User: The target is a PRD domain-containing protein from Bacillales: MDLNQLKERMDILLASSVVSTKAADITMLAFMHLHSHLKKEAIDGAEMLFTHLPTALTRIEKGEQVEAPHPALLDEVRQSPEASIAMKEIGYVQQQWKDQLPQEEIDFLLIHYTNVLQVNKGGN

The starting binder is a nanobody, numbered sequentially along its chain: EVQLVESGGGLVQAGGSLRLSCAASGRDFIFYLMGWFRQAPGKERTFVARISNLGSSTYYADSVKGRFTISRDNAKNTVYLQMNSLKPEDTAIYYCAAIDGRRKIDSFEYWGQGTQVTVSS

The predicted pose of the binder on its target:
């Protein structure tokens, strides 16, 4: 996924009212922040993360809640080598959001960011 | 909703080896804890092996320990079962199964159609 593909995806999600304008704008910023860390023009395996993130932010705006993921999955993800970098990227999202994100949403973002970081670390 | 498709079954001599594959369709493969089960003729489905979502933890039924190895490739959305030192009692239909880690459920809810393994003496 490159920046043009992200813009197209955000346009589709906005047009269908799946995501808010605020959520889409923060998602664009989050992509650029991750892109600058990875120093890659295209981020591999990122489609699910950058669909989940604006959907999650839109849920939060509506006051909707999600159940936490399975504790064993979270424990494995938290112990992964990528977890500290994933938390830094989530910290940037929370800074742009300008409020505390619900812990359950942070937990899902941690899993998604960890997956993307692992896929892009294994680059040849 | 993940869809699971097993392959790699067949007829093999006792002492031989097979590698089963399970292709997962759909998105979010990282969220699935994966397992293998088997059903021998006239018997109930029994646990064989499971692997955690990132592959850091594995667990085996006593009957297959040291002979079978579960692994996964999250870039290919695939889980494997390497079966070595096969015995006639390993003859069964082998099923791939998944637990969705987005839910607080610890039972396997998604199942493939199975692949036949037959071990001749």
């Amino acid at each position: 996924m490159d920046l043009n593909q992200l813009k197209e995806r955000m346009d589709i999600l906005l047009a269908s009212s799946v995501v808010s304008t605020k959520a889409a704008d923060i998602t664009m910023l989050a992509f650029m922040h991750l892109h600058s860390h990875l120093k890659k023009e295209a981020i591999d395996g990122a489609e699910m993360l950058f669909t989940h993130l604006p959907t999650a932010l839109t849920r939060i705006e509506k006051g909707e809640q999600v159940e936490a993921p399975h504790p064993a999955l979270l424990d494995e993800v938290r112990q992964s080598p990528e977890a500290s970098i994933a938390m830094k990227e989530i910290g940037y999202v929370q800074q742009q959001w300008k409020d505390q994100l619900p812990q359950e949403e942070i937990d899902f973002l941690l899993i998604h960011y960890t997956n993307v970081l692992q896929v892009n670390k294994g680059g040849n | 909703e993940v869809q699971l498709v097993e392959s790699g079954g067949g007829l093999v001599q006792a002492g031989g080896s097979l590698r089963l594959s399970c292709a997962a369709s759909g998105r979010d493969f990282i969220f699935y804890l994966m397992g293998w089960f088997r059903q021998a003729p006239g018997k109930e489905r029994t646990f064989v092996a499971r692997i955690s979502n990132l592959g850091s933890s594995t667990y085996y039924a006593d009957s297959v320990k040291g002979r079978f190895t579960i692994s996964r490739d999250n870039a290919k959305n695939t889980v494997y079962l390497q079966m070595n030192s096969l015995k006639p009692e390993d003859t069964a239909i082998y099923y791939c199964a998944a637990i969705d880690g987005r839910r607080k459920i610890d039972s396997f809810e998604y199942w493939g159609q199975g692949t036949q393994v037959t071990v001749s003496s």

Advisor: Nothing here has been measured; the structures and all changes in binding are a model's predictions.

User: In what direction, if any, would I30V move binding to the target?

Advisor: Upward, the model predicts, making this mutant the current lead. In CDR1, valine rests against the target's I111 and N115 just as isoleucine does, while the binder's framework residue N74 gains a hydrogen bond to N115. The shorter side chain may let the binder settle a little differently.

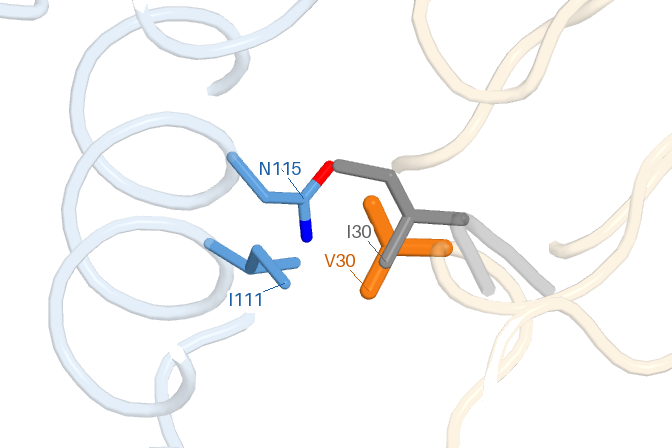
I30V beside the target's I111 and N115, with the old side chain gray, the new one orange and target residues blue. Here and below, any dashes link polar atoms that lie close in one sampled model; only those that persist from model to model count as bonds in the text.

User: Does S57R bind more tightly or more loosely than the current lead?

Advisor: Neither; predicted binding is about the same, so the substitution is set aside. In CDR2, serine only grazes the target's E76. Arginine lies against it, forms a salt bridge with D75 and hydrogen-bonds to Q79. A positive charge suits this acidic patch, but the cost of shedding water and immobilizing a long side chain may cancel the benefit.

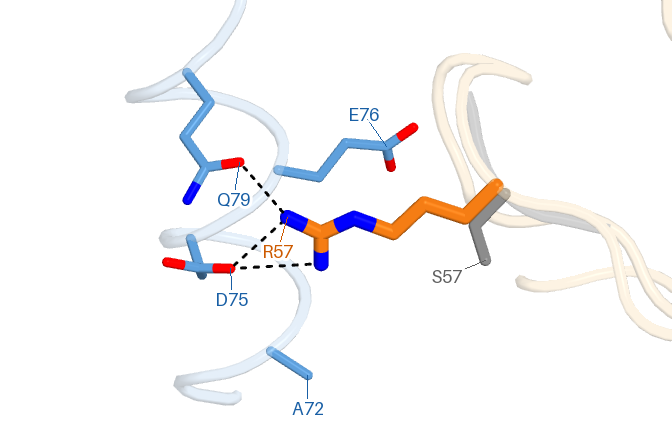
S57R with the target's A72, D75, E76 and Q79.

User: Does binding survive F31G+G55H+I105V intact?

Advisor: No, it is predicted to weaken drastically, with no reliable bound structure. In the current lead, F31 nestles among the target's L73, F108, I111 and H112, G55 makes a backbone hydrogen bond to E76, and I105 in CDR3 only brushes H70. Glycine would leave that largely hydrophobic pocket empty, though this mutant cannot separate the substitutions.

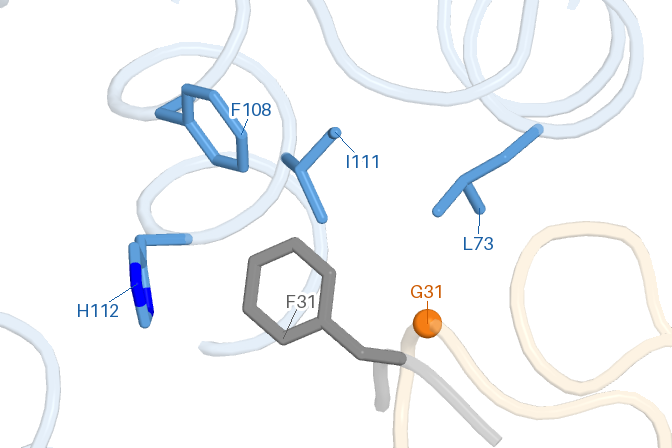
F31G laid onto the earlier design's pose, with the target's L73, F108, I111 and H112.

User: Were the binder to carry V30H+F31V+L54V, how would it fare?

Advisor: Likely far worse than the current lead, and the model cannot place it with confidence. The original side chains cover a broad surface of the target: V30 meets I111 and N115, F31 fills its pocket, and L54 touches E76, V77 and Q118. Shrinking two and making the other polar plausibly spoils the fit.

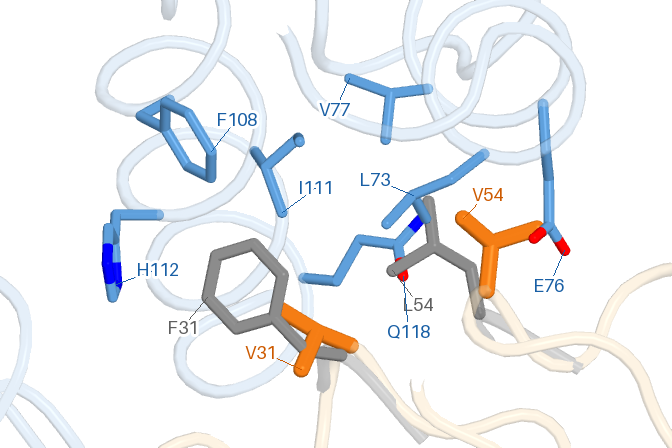
L54V and F31V laid onto the earlier design's pose, with the target's L73, E76, V77, F108, I111, H112 and Q118.

User: Which way, if any, would N53G move binding?

Advisor: Downward, by prediction. This CDR2 position keeps its backbone hydrogen bond to the target's E76, but glycine has no side chain to replace asparagine's contact with L73. Losing that packing, and perhaps loosening the loop, could explain the drop.

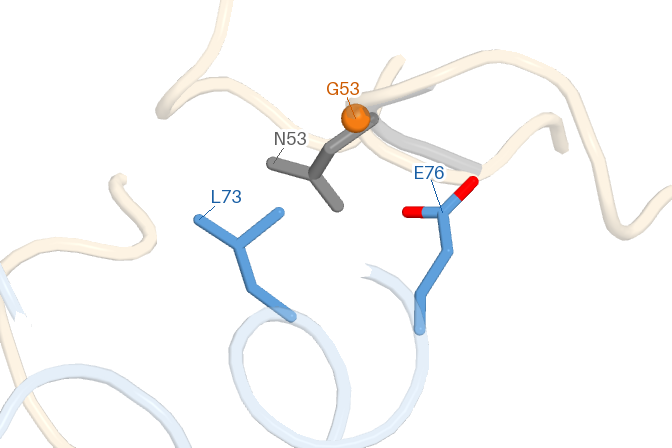
N53G with the target's L73 and E76.

User: Is S57R+R102Y+K104R a tighter or a looser binder?

Advisor: Tighter in the model, and it becomes the current lead. R57 hydrogen-bonds to the target's Q79. In CDR3, Y102 takes over arginine's contact with F108, pairing aromatic rings, and R104 leans on P71, whereas lysine only skims H70. The gain comes despite lost contacts from the binder's R27, V30 and N74 to M48, I111 and N115, respectively. Since S57R alone is neutral, the CDR3 substitutions probably contribute, but neither is isolated.

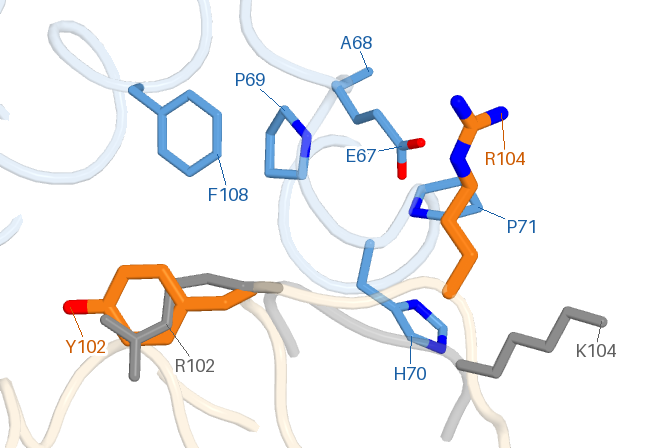
K104R and R102Y with the target's E67, A68, P69, H70, P71 and F108.

User: Does binding hold up under L54M+Y102R+R104H?

Advisor: No, it is expected to weaken. M54 keeps leucine's contacts and adds the target's T114, R102 still touches F108, and H104 trades packing against P71 for a hydrogen bond to the A68 backbone. The binder's R27 also regains M48. The contacts offer no clear explanation, though giving up the aromatic ring at 102 may matter.

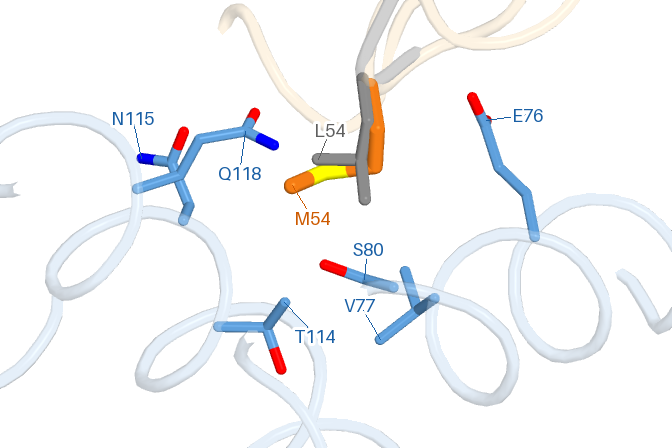
L54M with the target's E76, V77, S80, T114, N115 and Q118.

User: How would a binder carrying F31L fare against the current lead?

Advisor: Far worse, according to the prediction. Leucine still reaches the target's F108 and I111 but loses L73 and H112, and added contacts from the binder's V30, L54 and R57 do not make up for it. Being hydrophobic seems insufficient here; the pocket apparently needs the reach and flat shape of phenylalanine.

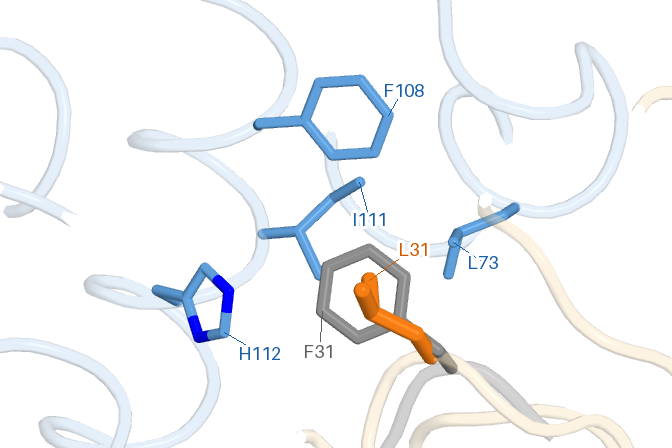
F31L with the target's L73, F108, I111 and H112.

User: In what direction, if any, would G101Y shift binding?

Advisor: Upward in the model, so this mutant is now the current lead. Glycine in CDR3 offers a backbone-to-backbone hydrogen bond with the target's H70. Tyrosine gives that up and lays its side chain against H70, A72 and L73, probably burying more nonpolar surface. The binder's V30, L54 and R57 also pick up contacts with I111, N115 and E76, respectively.

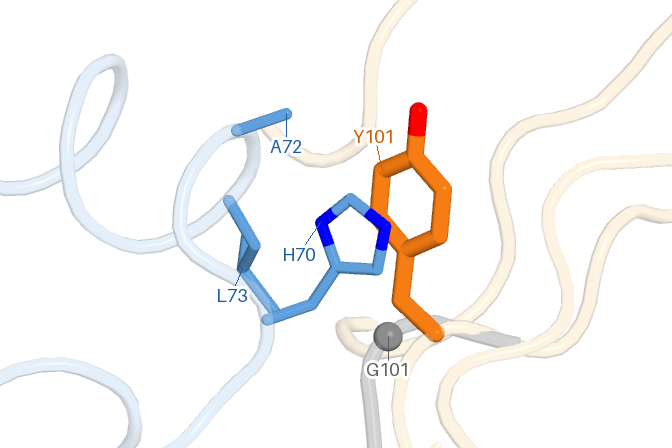
G101Y with the target's H70, A72 and L73.

User: Does F31Q tighten or loosen binding?

Advisor: It loosens predicted binding severely, leaving no trustworthy bound arrangement. Glutamine would put a flexible, polar amide where the ring sits among the target's L73, F108, I111 and H112, a setting that probably repays little of the water it would shed.

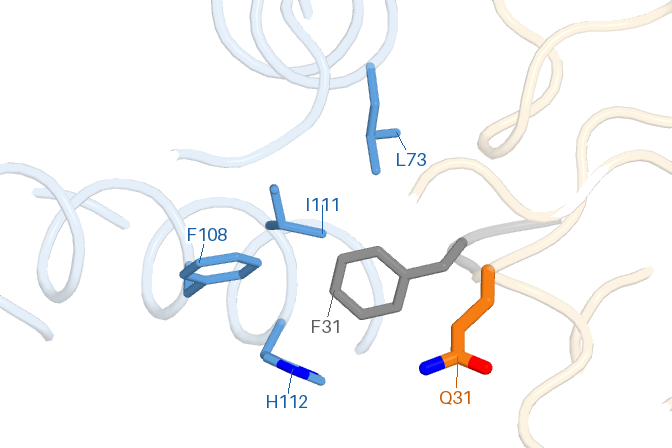
F31Q with the target's L73, F108, I111 and H112.

User: Does binding come through G55H intact?

Advisor: No, the model predicts a steep loss and finds no convincing way to dock the mutant. G55 belongs to a run of CDR2 residues whose backbone hydrogen-bonds to the target's E76. A side chain here may crowd the target or disfavor a turn that glycine makes easily. This substitution alone could account for the result with F31G+G55H+I105V.

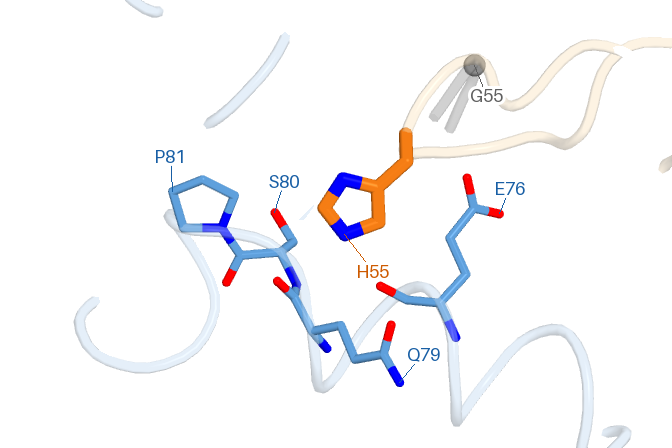
G55H laid onto the earlier design's pose, with the target's E76, Q79, S80 and P81.

User: Were the binder to carry F31P+R57T+I105V, how would it compare?

Advisor: Likely far worse, with no dependable modelled complex. In the current lead, R57 engages the target's D75, E76 and Q79, which short, uncharged threonine could hardly match, while I105 is marginal to the interface. Given the single substitutions at 31, replacing its ring with proline is the main suspect.

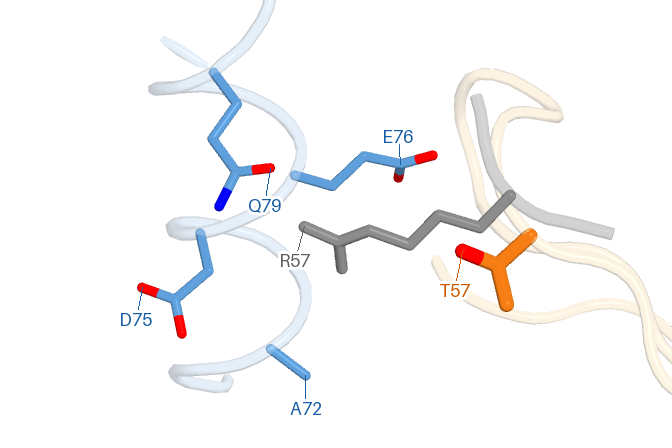
R57T with the target's A72, D75, E76 and Q79.

User: Which way would L54P+G55T+Y101E move binding, if at all?

Advisor: Sharply downward, the model predicts, and the binder's placement becomes uncertain. Proline lacks the backbone NH with which L54 can bond to the target's E76, threonine adds a branch at the sensitive G55, and glutamate puts a charge where Y101 covers H70, A72 and L73. Any of these could be responsible.

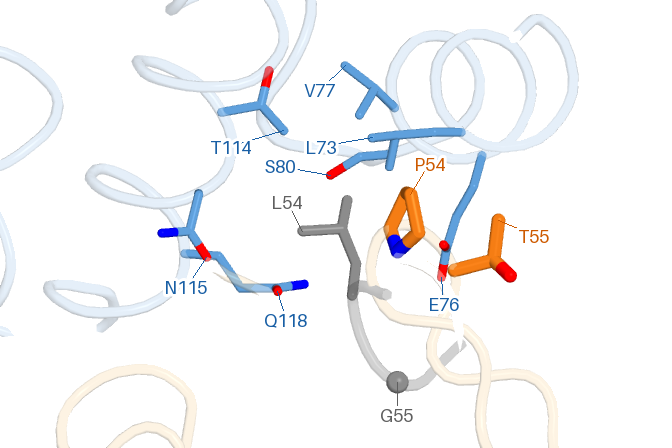
L54P and G55T laid onto the earlier design's pose, with the target's L73, E76, V77, S80, T114, N115 and Q118.

User: Does I105W bind more tightly or more loosely?

Advisor: Neither; it is expected to bind about as well, so I105 stays. Like isoleucine, tryptophan makes only glancing contact with the target's H70, so its bulk seems to go unused. The binder's R57 slips off E76 at no evident cost.

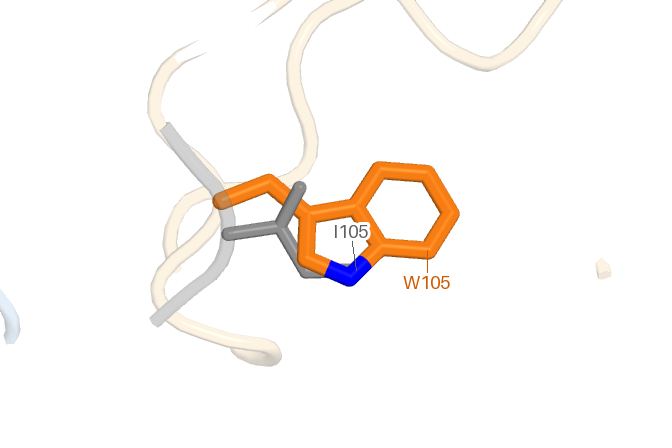
Close-up of I105W, with no target residue near enough to be drawn.

User: Does binding survive N53H intact?

Advisor: No, predicted binding weakens. Histidine preserves both the contact with the target's L73 and the backbone bond to E76, but the binder's G55 loses its bond to E76 and Y101 loses A72. This particular side chain may nudge its neighbors out of place.

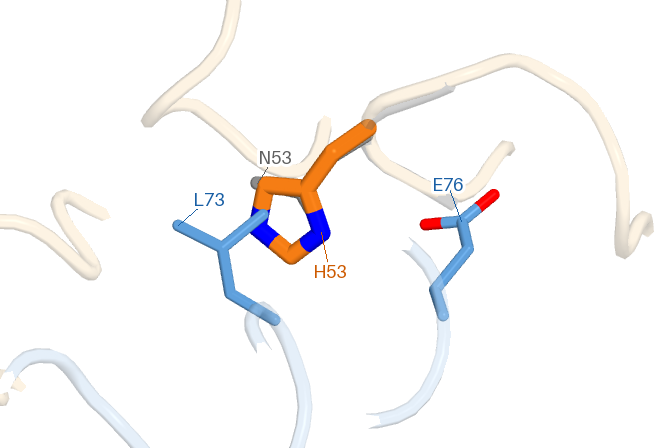
N53H with the target's L73 and E76.

User: How would the binder fare with V30I+N53P+S107T?

Advisor: Likely on par with the current lead, which stays. I30 meets the target's I111 and N115 as valine does, and position 107 in CDR3 has no lasting target contact either way. P53 keeps L73 but gives up the backbone bond to E76, and the binder's L54 loses N115. That bond from 53 appears dispensable in this combination, perhaps because proline stiffens the loop.

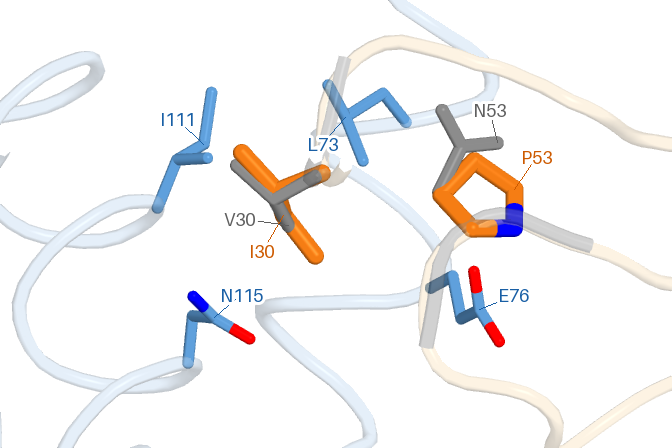
V30I and N53P with the target's L73, E76, I111 and N115.

User: In what direction, if any, would N53F+R57S+Y101G move binding?

Advisor: No direction; the prediction stays put, as does the current lead. F53 keeps asparagine's contacts and adds the target's A72. S57 gives up D75 and Q79, while G101 swaps tyrosine's packing for the backbone bond to H70. The binder's D28 replaces N74 in bonding to N115, L54 leaves N115, and R104 touches A68 instead of bonding to it. Phenylalanine may compensate for the missing tyrosine by covering A72 and L73, but it is not tried alone.

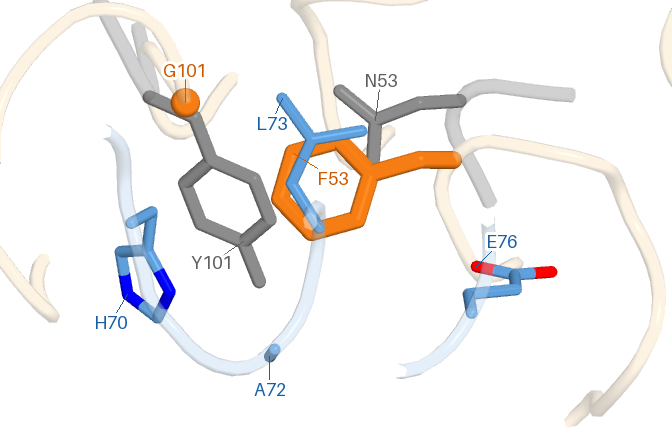
N53F and Y101G with the target's H70, A72, L73 and E76.

User: Is F31W tighter or looser than the current lead?

Advisor: Much looser by prediction, without a credible bound structure. Tryptophan is aromatic too, but its double ring is probably too large for the space phenylalanine occupies among the target's L73, F108, I111 and H112.

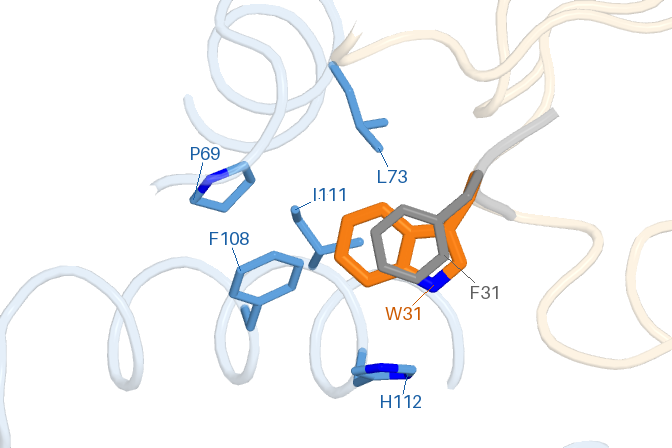
F31W laid onto the earlier design's pose, with the target's P69, L73, F108, I111 and H112.

User: Which design is best overall, and what does this target want?

Advisor: The best carries I30V+S57R+G101Y+R102Y+K104R. It has a confidently modelled interface and is predicted to bind far better than the starting nanobody: EVQLVESGGGLVQAGGSLRLSCAASGRDFVFYLMGWFRQAPGKERTFVARISNLGSRTYYADSVKGRFTISRDNAKNTVYLQMNSLKPEDTAIYYCAAIDYYRRIDSFEYWGQGTQVTVSS

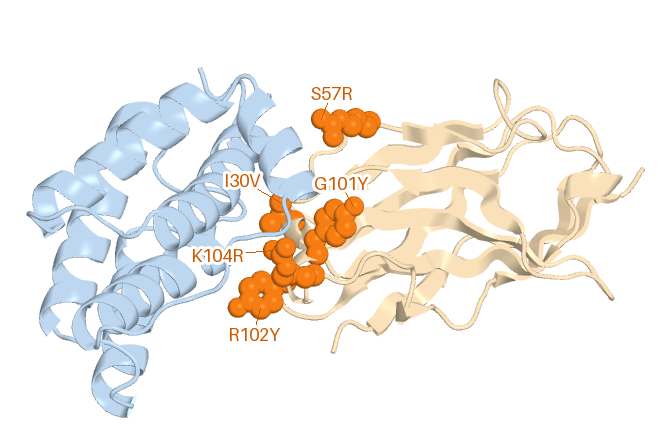
The whole final complex, with the target pale blue, the binder pale orange and side chains that differ from the start as orange spheres.

The predictions favor two anchors. One is phenylalanine at binder position 31, fitted among the target's L73, F108, I111 and H112. The other is the CDR2 stretch from S52 to S56, hydrogen-bonded around the target's E76 largely through its backbone, with glycine at 55 and leucine at 54 against V77.

Around these, they favor valine at 30 against the target's I111 and N115, and tyrosine at 101 over H70, A72 and L73. Y102 against F108, R104 along the A68 to H70 loop and R57 beside D75 and Q79 are supported only as a set. Positions 105 and 107 appear to offer little.

They argue against replacing F31, whether with something smaller, larger or polar, and against adding bulk at 55. Asparagine is the safest choice at 53: glycine and histidine lower predicted binding, while proline and phenylalanine break even only alongside other substitutions.